The binder covered a broad, largely hydrophobic surface of flavin reductase, made up of several helices and the loops beside them. All structures and binding outcomes here were in silico predictions, and none was measured.

Target sequence: MVTVLDDIRTVTGHIGSHPTWNCEACGEPWPCPVFQAIPAHQLTTSTLIPAMSFLLSRAIKDLRGRPEGPEPPQIVKRFVWFLPLSDDEARAIALRLR

Starting binder, a 75-residue helical miniprotein: QSLEEYFEEDPEIKLEALNIDQLVDLLKLIKKAVKKGSKKLKKKLKKVEKAIKKAKKNPKKIDEAKKAILEFFFQ

A model of the two together, with the target as the first chain:
Amino acid sequence: MVTVLDDIRTVTGHIGSHPTWNCEACGEPWPCPVFQAIPAHQLTTSTLIPAMSFLLSRAIKDLRGRPEGPEPPQIVKRFVWFLPLSDDEARAIALRLR
Amino acid sequence: QSLEEYFEEDPEIKLEALNIDQLVDLLKLIKKAVKKGSKKLKKKLKKVEKAIKKAKKNPKKIDEAKKAILEFFFQ
């Protein structure tokens, strides 16, 4: 059973931050699946694009070049999950932000 | 407008261009994401929330709200 009074071991929220960008709650790369599900019907792209592009530009610099880290185009797709980017578009953005 | 063009500018300039309504929308997203967060995360969220509330009353305070958002993600 999981409640709002969840087990004290799960009190961390679904947020990632510099420098690892790993979700504090589930440990997945952030934005994690739970975070990506939250704004599906409640946010405008006019807010999400500038906010998430800023965070993406910092995340690419933090995460690029790690031996087992994600490839830059995959970081792009994760941070702007709300846009249906092609592989070519994600690669172009990743190159611009490298 | 193409998403690629959006990434040509300095990222801090993009954050500085956000208006108060966009900051309120961002706060709603962050609040949902941290609903069951740690005390530290909730304290950082309260700082962001207070700063945005002040900026709604006084638009000259918008830079303080943007600074609080930066601290939320980079502290």
């Amino acid at each position: 059973m999981v409640t709002v009074l969840d087990d004290i071991r799960t009190v961390t929220g679904h947020i990632g931050s510099h420098p690892t960008w790993n979700c504090e709650a589930c440990g997945e790369p952030w934005p994690c699946p739970v975070f990506q599900a939250i704004p599906a019907h409640q946010l405008t792209t006019s807010t999400l694009i500038p906010a998430m592009s800023f965070l993406l530009s910092r995340a690419i610099k933090d995460l690029r070049g790690r031996p087992e880290g994600p490839e830059p185009p995959q970081i792009v797709k994760r941070f702007v999950w709300f846009l249906p980017l092609s592989d070519d578009e994600a690669r172009a953005i990743a190159l611009r932000l490298r | 407008q193409s998403l690629e063009e959006y990434f040509e500018e300095d990222p801090e300039i993009k954050l500085e261009a956000l208006n108060i309504d966009q900051l309120v929308d961002l706060l709603k997203l962050i609040k949902k994401a941290v609903k069951k967060g740690s005390k530290k995360l909730k304290k950082k969220l309260k700082k962001v929330e207070k700063a945005i509330k002040k900026a709604k009353k006084n638009p000259k305070k918008i830079d303080e709200a943007k600074k609080a958002i930066l601290e939320f993600f980079f502290q």

Each variant was built on the best design so far, the incumbent. Mutations always refer to the binder.

The first variant was K14L+Q22N. K14 in helix 2 had only grazed target P50 and S53, while Q22 in helix 3 lay against target T47 and hydrogen-bonded to the S46 backbone. Predicted binding was stronger, and the pair became the incumbent. L14 packed against target P50, and N22 hydrogen-bonded to T47. Leucine plausibly suited the nonpolar proline ring, though neither mutation was tested alone.

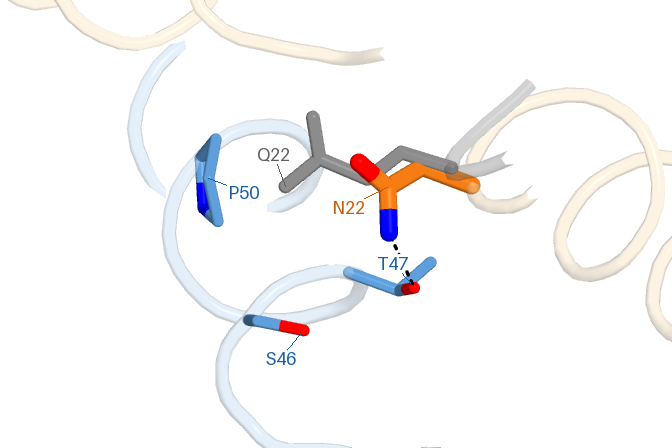
Q22N, with the old side chain in gray, the new one in orange, and target S46, T47 and P50 in blue. Each close-up shows one of several predicted models, with close polar atoms joined by dashes; the text goes by what most predictions agree on, which may be fewer bonds.

D25I+S38E changed a helix 3 aspartate resting on target L43 and a loop serine at the fringe of target V11 and T12. The variant came out far behind in the prediction. It had no reliable placement on the target, so the loss could not be traced to either mutation.

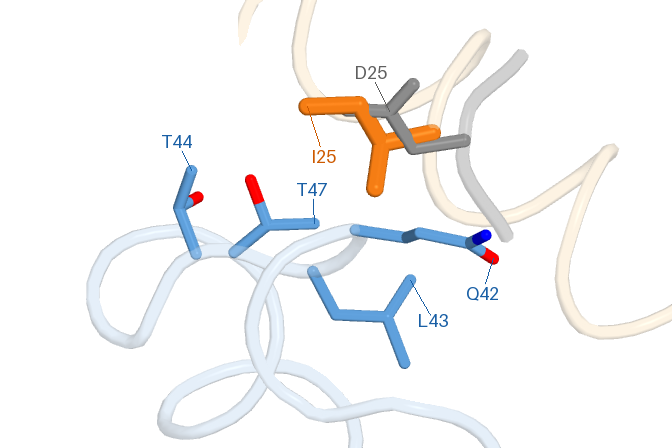
D25I beside target Q42, L43, T44 and T47.

D25P changed that same aspartate, next to target L43, on its own. Predicted binding was greatly reduced, and no dependable pose emerged. Proline lacks a backbone amide hydrogen and may have disturbed helix 3.

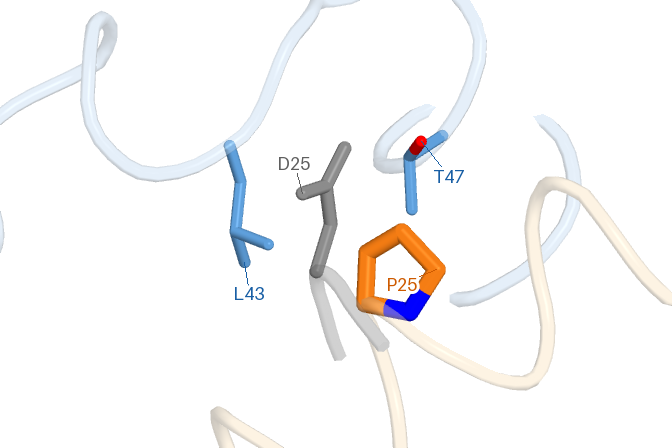
D25P with target L43 and T47.

F7E+F73M replaced two aromatics. F7 in helix 1 had contacted target S53, V80, L83 and I93; F73 in helix 5 had met target W21, W30 and L55, with a backbone hydrogen bond to H18. Predicted binding was much weaker, with the pose left uncertain. A charge in the greasy site of F7 was a likely cost, but the methionine could also have contributed.

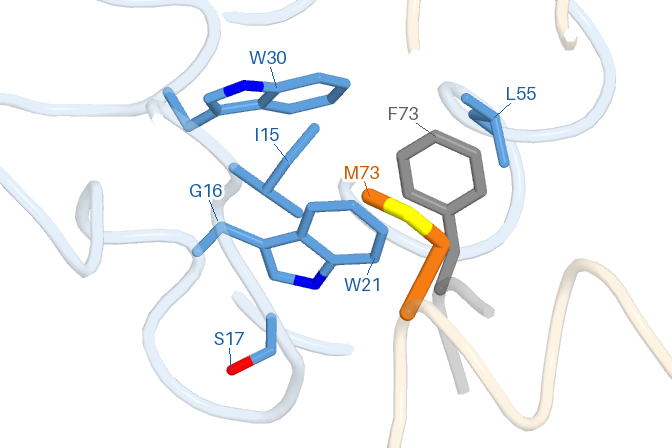
F73M among target I15, W21, W30 and L55.

L14F+N22Q altered the leucine on target P50 and the asparagine bonded to target T47. This pair fell far behind in the prediction and gave no convincing complex. Glutamine had been accommodated in the starting design, which cast suspicion on the bulkier F14 without isolating it.

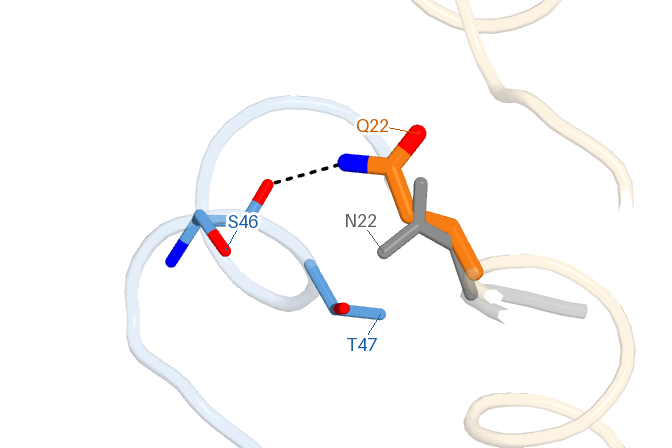
N22Q near target S46 and T47.

A33Q lengthened a helix 3 alanine that sat against target I15 and F35 and shared a backbone hydrogen bond with H14. Predicted binding was reduced. Q33 reached target F35 and I38, but the bond to H14 disappeared, as did that between binder F73 and target H18. The larger side chain probably held the binder away from this target loop.

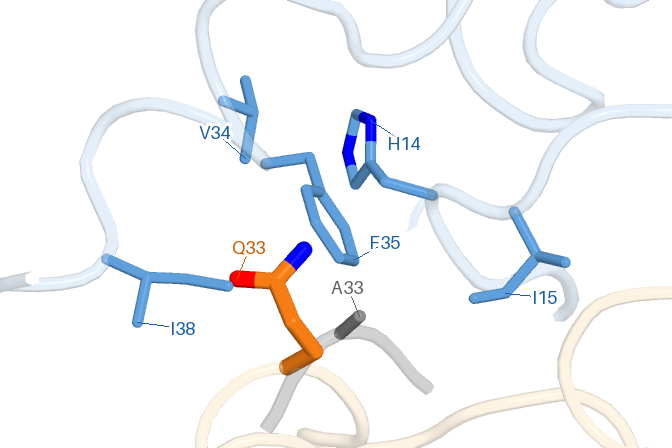
A33Q with target H14, I15, F35 and I38.

L41N put a polar residue in helix 4, where leucine had touched target G13 and I15. Predicted binding was essentially unchanged, and the incumbent stayed. N41 only brushed target G13 and E24. Elsewhere, binder L3 gained contact with target E89 and binder E12 lost its salt bridge to target R58, so gains and losses may have balanced.

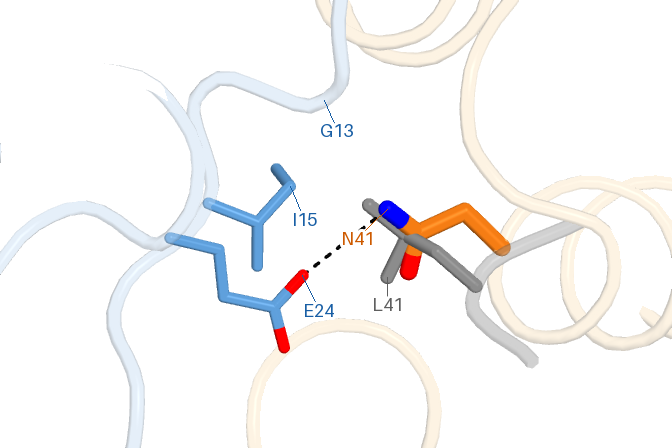
L41N near target G13, I15 and E24.

N22F exchanged the asparagine bonded to target T47 for an aromatic ring. The prediction put it far behind, without a trustworthy pose. Phenylalanine could not supply the side-chain hydrogen bond and may have been too large for the spot.

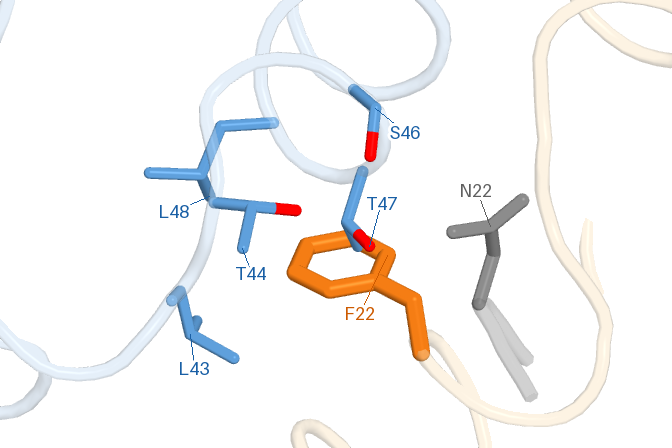
N22F laid onto the earlier design's pose, with target L43, S46, T47 and L48.

F7H+N22H placed histidines at the phenylalanine contacting target S53, V80, L83 and I93 and at the asparagine on target T47. The variant drew about level in the prediction and was not kept. Its pose was different, however: H7 had no consistent contact, and H22 hydrogen-bonded to target E89. The tie therefore said little about whether histidine suited the original sites.

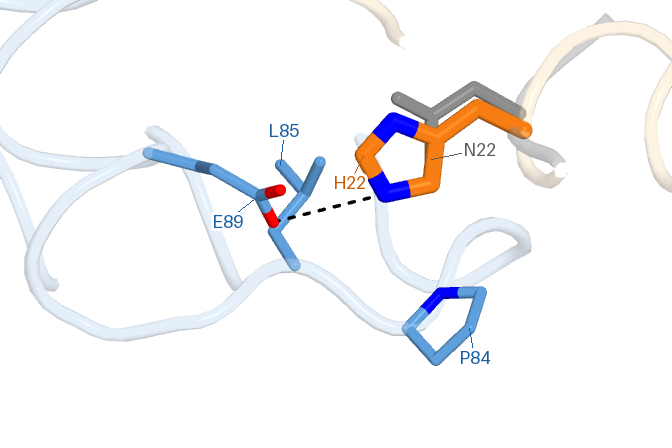
N22H with the old binder laid onto the new pose, beside target P84, L85 and E89.

F73L removed the ring that lay against target W21, W30 and L55. It came out ahead in the prediction and was carried forward. L73 retained only target L55, while far away binder L3 gained packing and a backbone hydrogen bond with target E89. The local contacts did not explain the gain; a small resettling of the binder may have contributed.

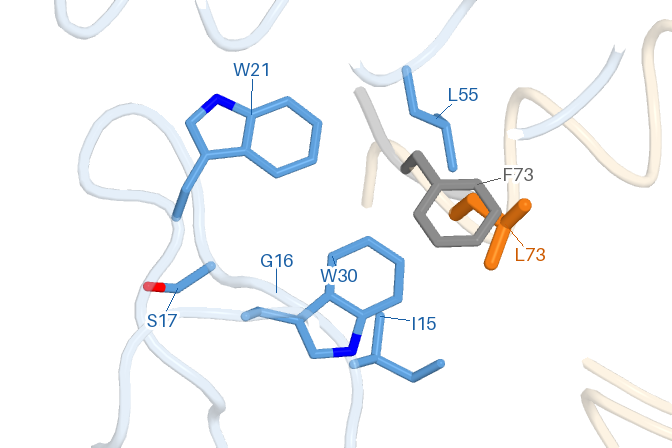
F73L among target I15, W21, W30 and L55.

L3N+L15F+F74L spanned three helices. Binder L3 had touched target P84, L85 and E89, binder L15 had met target P50 and F54, and binder F74 had lain among target H18, W21, F54, L55 and R58. Predicted binding improved, making this the incumbent. N3 added a hydrogen bond to the target P84 backbone, F15 covered target A51 and F54, and L74 bonded through its backbone to target H18 while keeping W21, L55 and R58. Either the polar bonds or the aromatic packing could have helped.

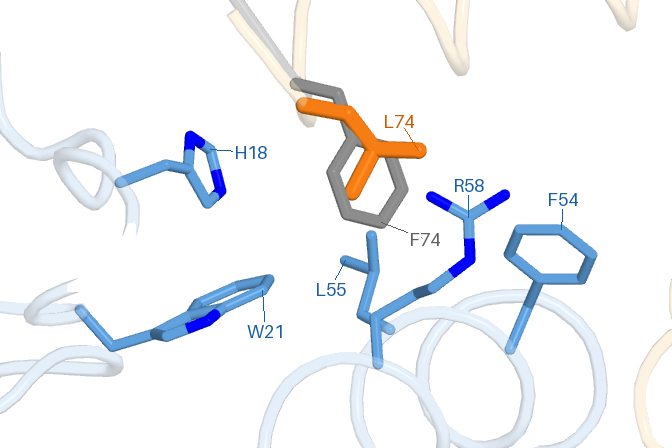
F74L with target H18, W21, F54, L55 and R58.

S38Y enlarged the loop serine, which by then touched target T10 and hydrogen-bonded to its backbone. Predicted binding dropped sharply, and the binder could not be placed with confidence. The ring may not have fitted so near the target loop.

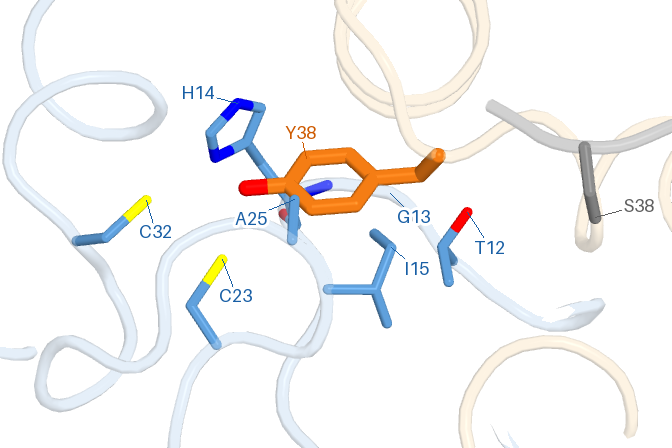
S38Y laid onto the earlier design's pose, near target T12, G13, H14 and I15.

L41I swapped the leucine, now against target T12, for its isomer. There was no appreciable change in predicted binding, and the incumbent was retained. I41 kept the same contact, consistent with a tolerant position.

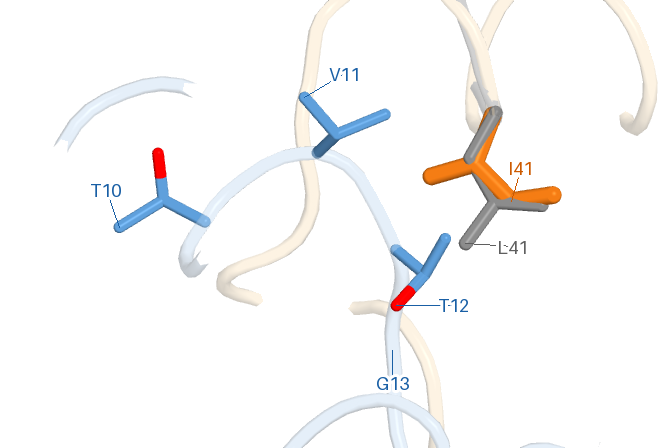
L41I beside target T10, V11, T12 and G13.

S38T added a methyl group to the serine bonded to target T10. The variant roughly tied in the prediction and was set aside. T38 shared a backbone hydrogen bond with target V11 and leaned on T12, apparently trading one loop contact for a comparable one.

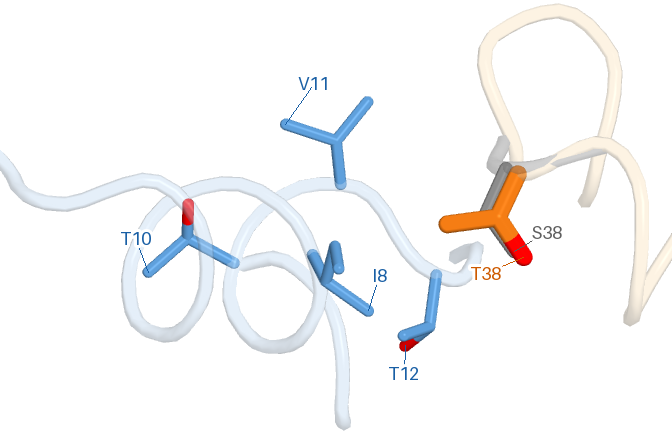
S38T with target I8, T10, V11 and T12.

F72W enlarged the helix 5 ring resting on target I15. Predicted binding was far weaker. With no credible pose to inspect, crowding by the indole remained only a possible explanation.

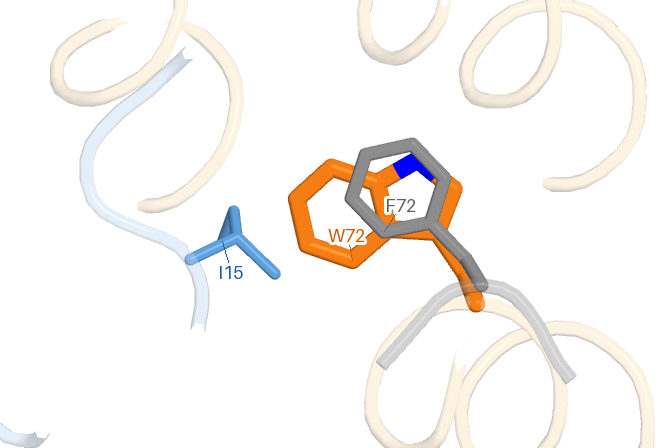
F72W laid onto the earlier design's pose, next to target I15.

N3Y replaced the asparagine that touched target L83 and L85 and hydrogen-bonded to P84 and E89. Predicted binding held about steady, so N3 remained. Y3 lost the bond to target P84 but kept its backbone bond to E89 and spread across these residues, perhaps compensating through packing.

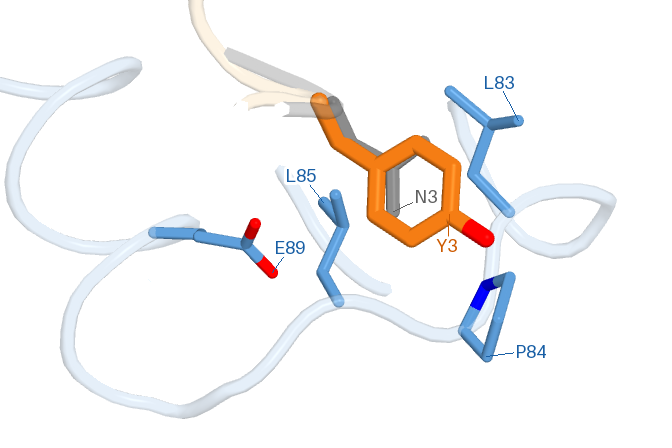
N3Y against target L83, P84, L85 and E89.

L26Y+A33E+L74F changed a helix 3 leucine on target A51, the alanine against target H14 and F35, and the leucine by target W21, L55 and R58. It finished far behind in the prediction, with no reliable complex. F74 had been accommodated earlier, so added bulk at binder 26, or bulk and charge at 33, seemed likelier causes.

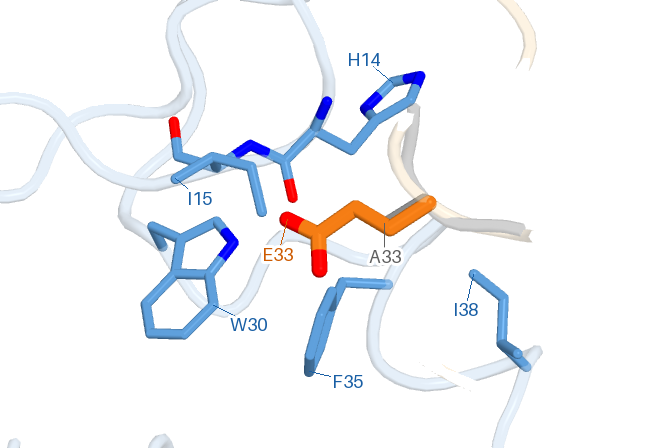
A33E laid onto the earlier design's pose, with target H14, I15, F35 and I38.

K40Y altered a helix 4 lysine that had no persistent contact with the target. Predicted binding was greatly reduced, and the placement became uncertain. The contacts offered no explanation.

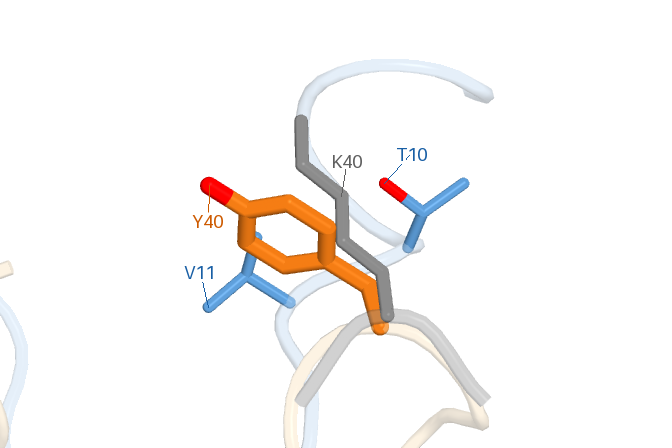
K40Y laid onto the earlier design's pose, near target T10 and V11.

L73F restored the ring where leucine had been touching target L55 and bonding through its backbone to H18. The variant came out ahead in the prediction and became the incumbent. F73 contacted target I15, W21, W30 and L55, and binder A33 and L41 both regained target I15. Since the opposite swap had also been favored, the preference probably depended on the intervening L3N+L15F+F74L; the smaller neighbor at 74 may have left more room for a ring.

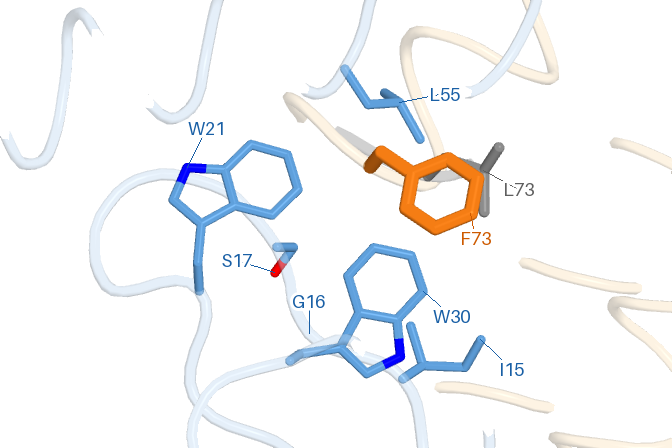
L73F among target I15, W21, W30 and L55.

That variant was the best overall, carrying L3N+K14L+L15F+Q22N+F74L relative to the start. Its predicted binding was far stronger than the starting design's, and its interface was modelled with confidence.

Final binder: QSNEEYFEEDPEILFEALNIDNLVDLLKLIKKAVKKGSKKLKKKLKKVEKAIKKAKKNPKKIDEAKKAILEFFLQ

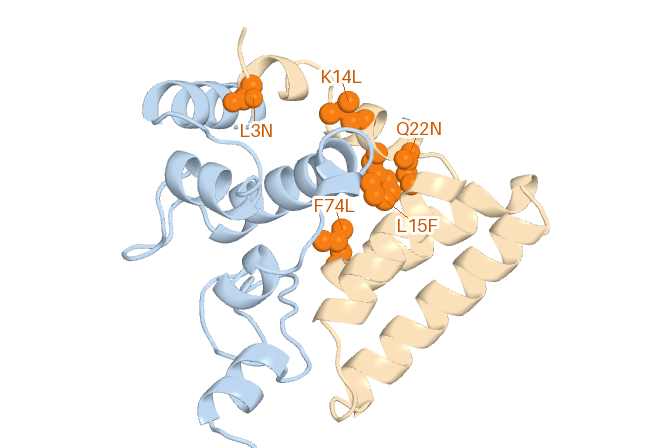
The whole final complex, with the target in pale blue, the binder in pale orange, and side chains that differ from the start as orange spheres.

For this target, the predictions favored a wide hydrophobic face. Binder F7 lay against target I49, V80, L83 and I93; binder L14 and F15 covered target P50, A51 and F54; binder L29 met target F35, I38 and L43; and binder F72 rested on target I15. By target W21, W30 and L55, the preferred pairing was an aromatic F73 beside an aliphatic L74, two positions best judged together. Compact residues were favored at close approaches: a hydrogen-bonding asparagine at binder 22 for target T47, alanine at binder 33 against the target H14 backbone, and serine or threonine at binder 38. Binder positions 3 and 41 accepted both polar and nonpolar side chains.

The predictions disfavored proline at binder 25, glutamine at 33, phenylalanine at 22, tyrosine at 38 or 40, and tryptophan at 72. Glutamate at binder 7, 33 or 38 also looked best avoided, although it was only ever tried alongside other mutations.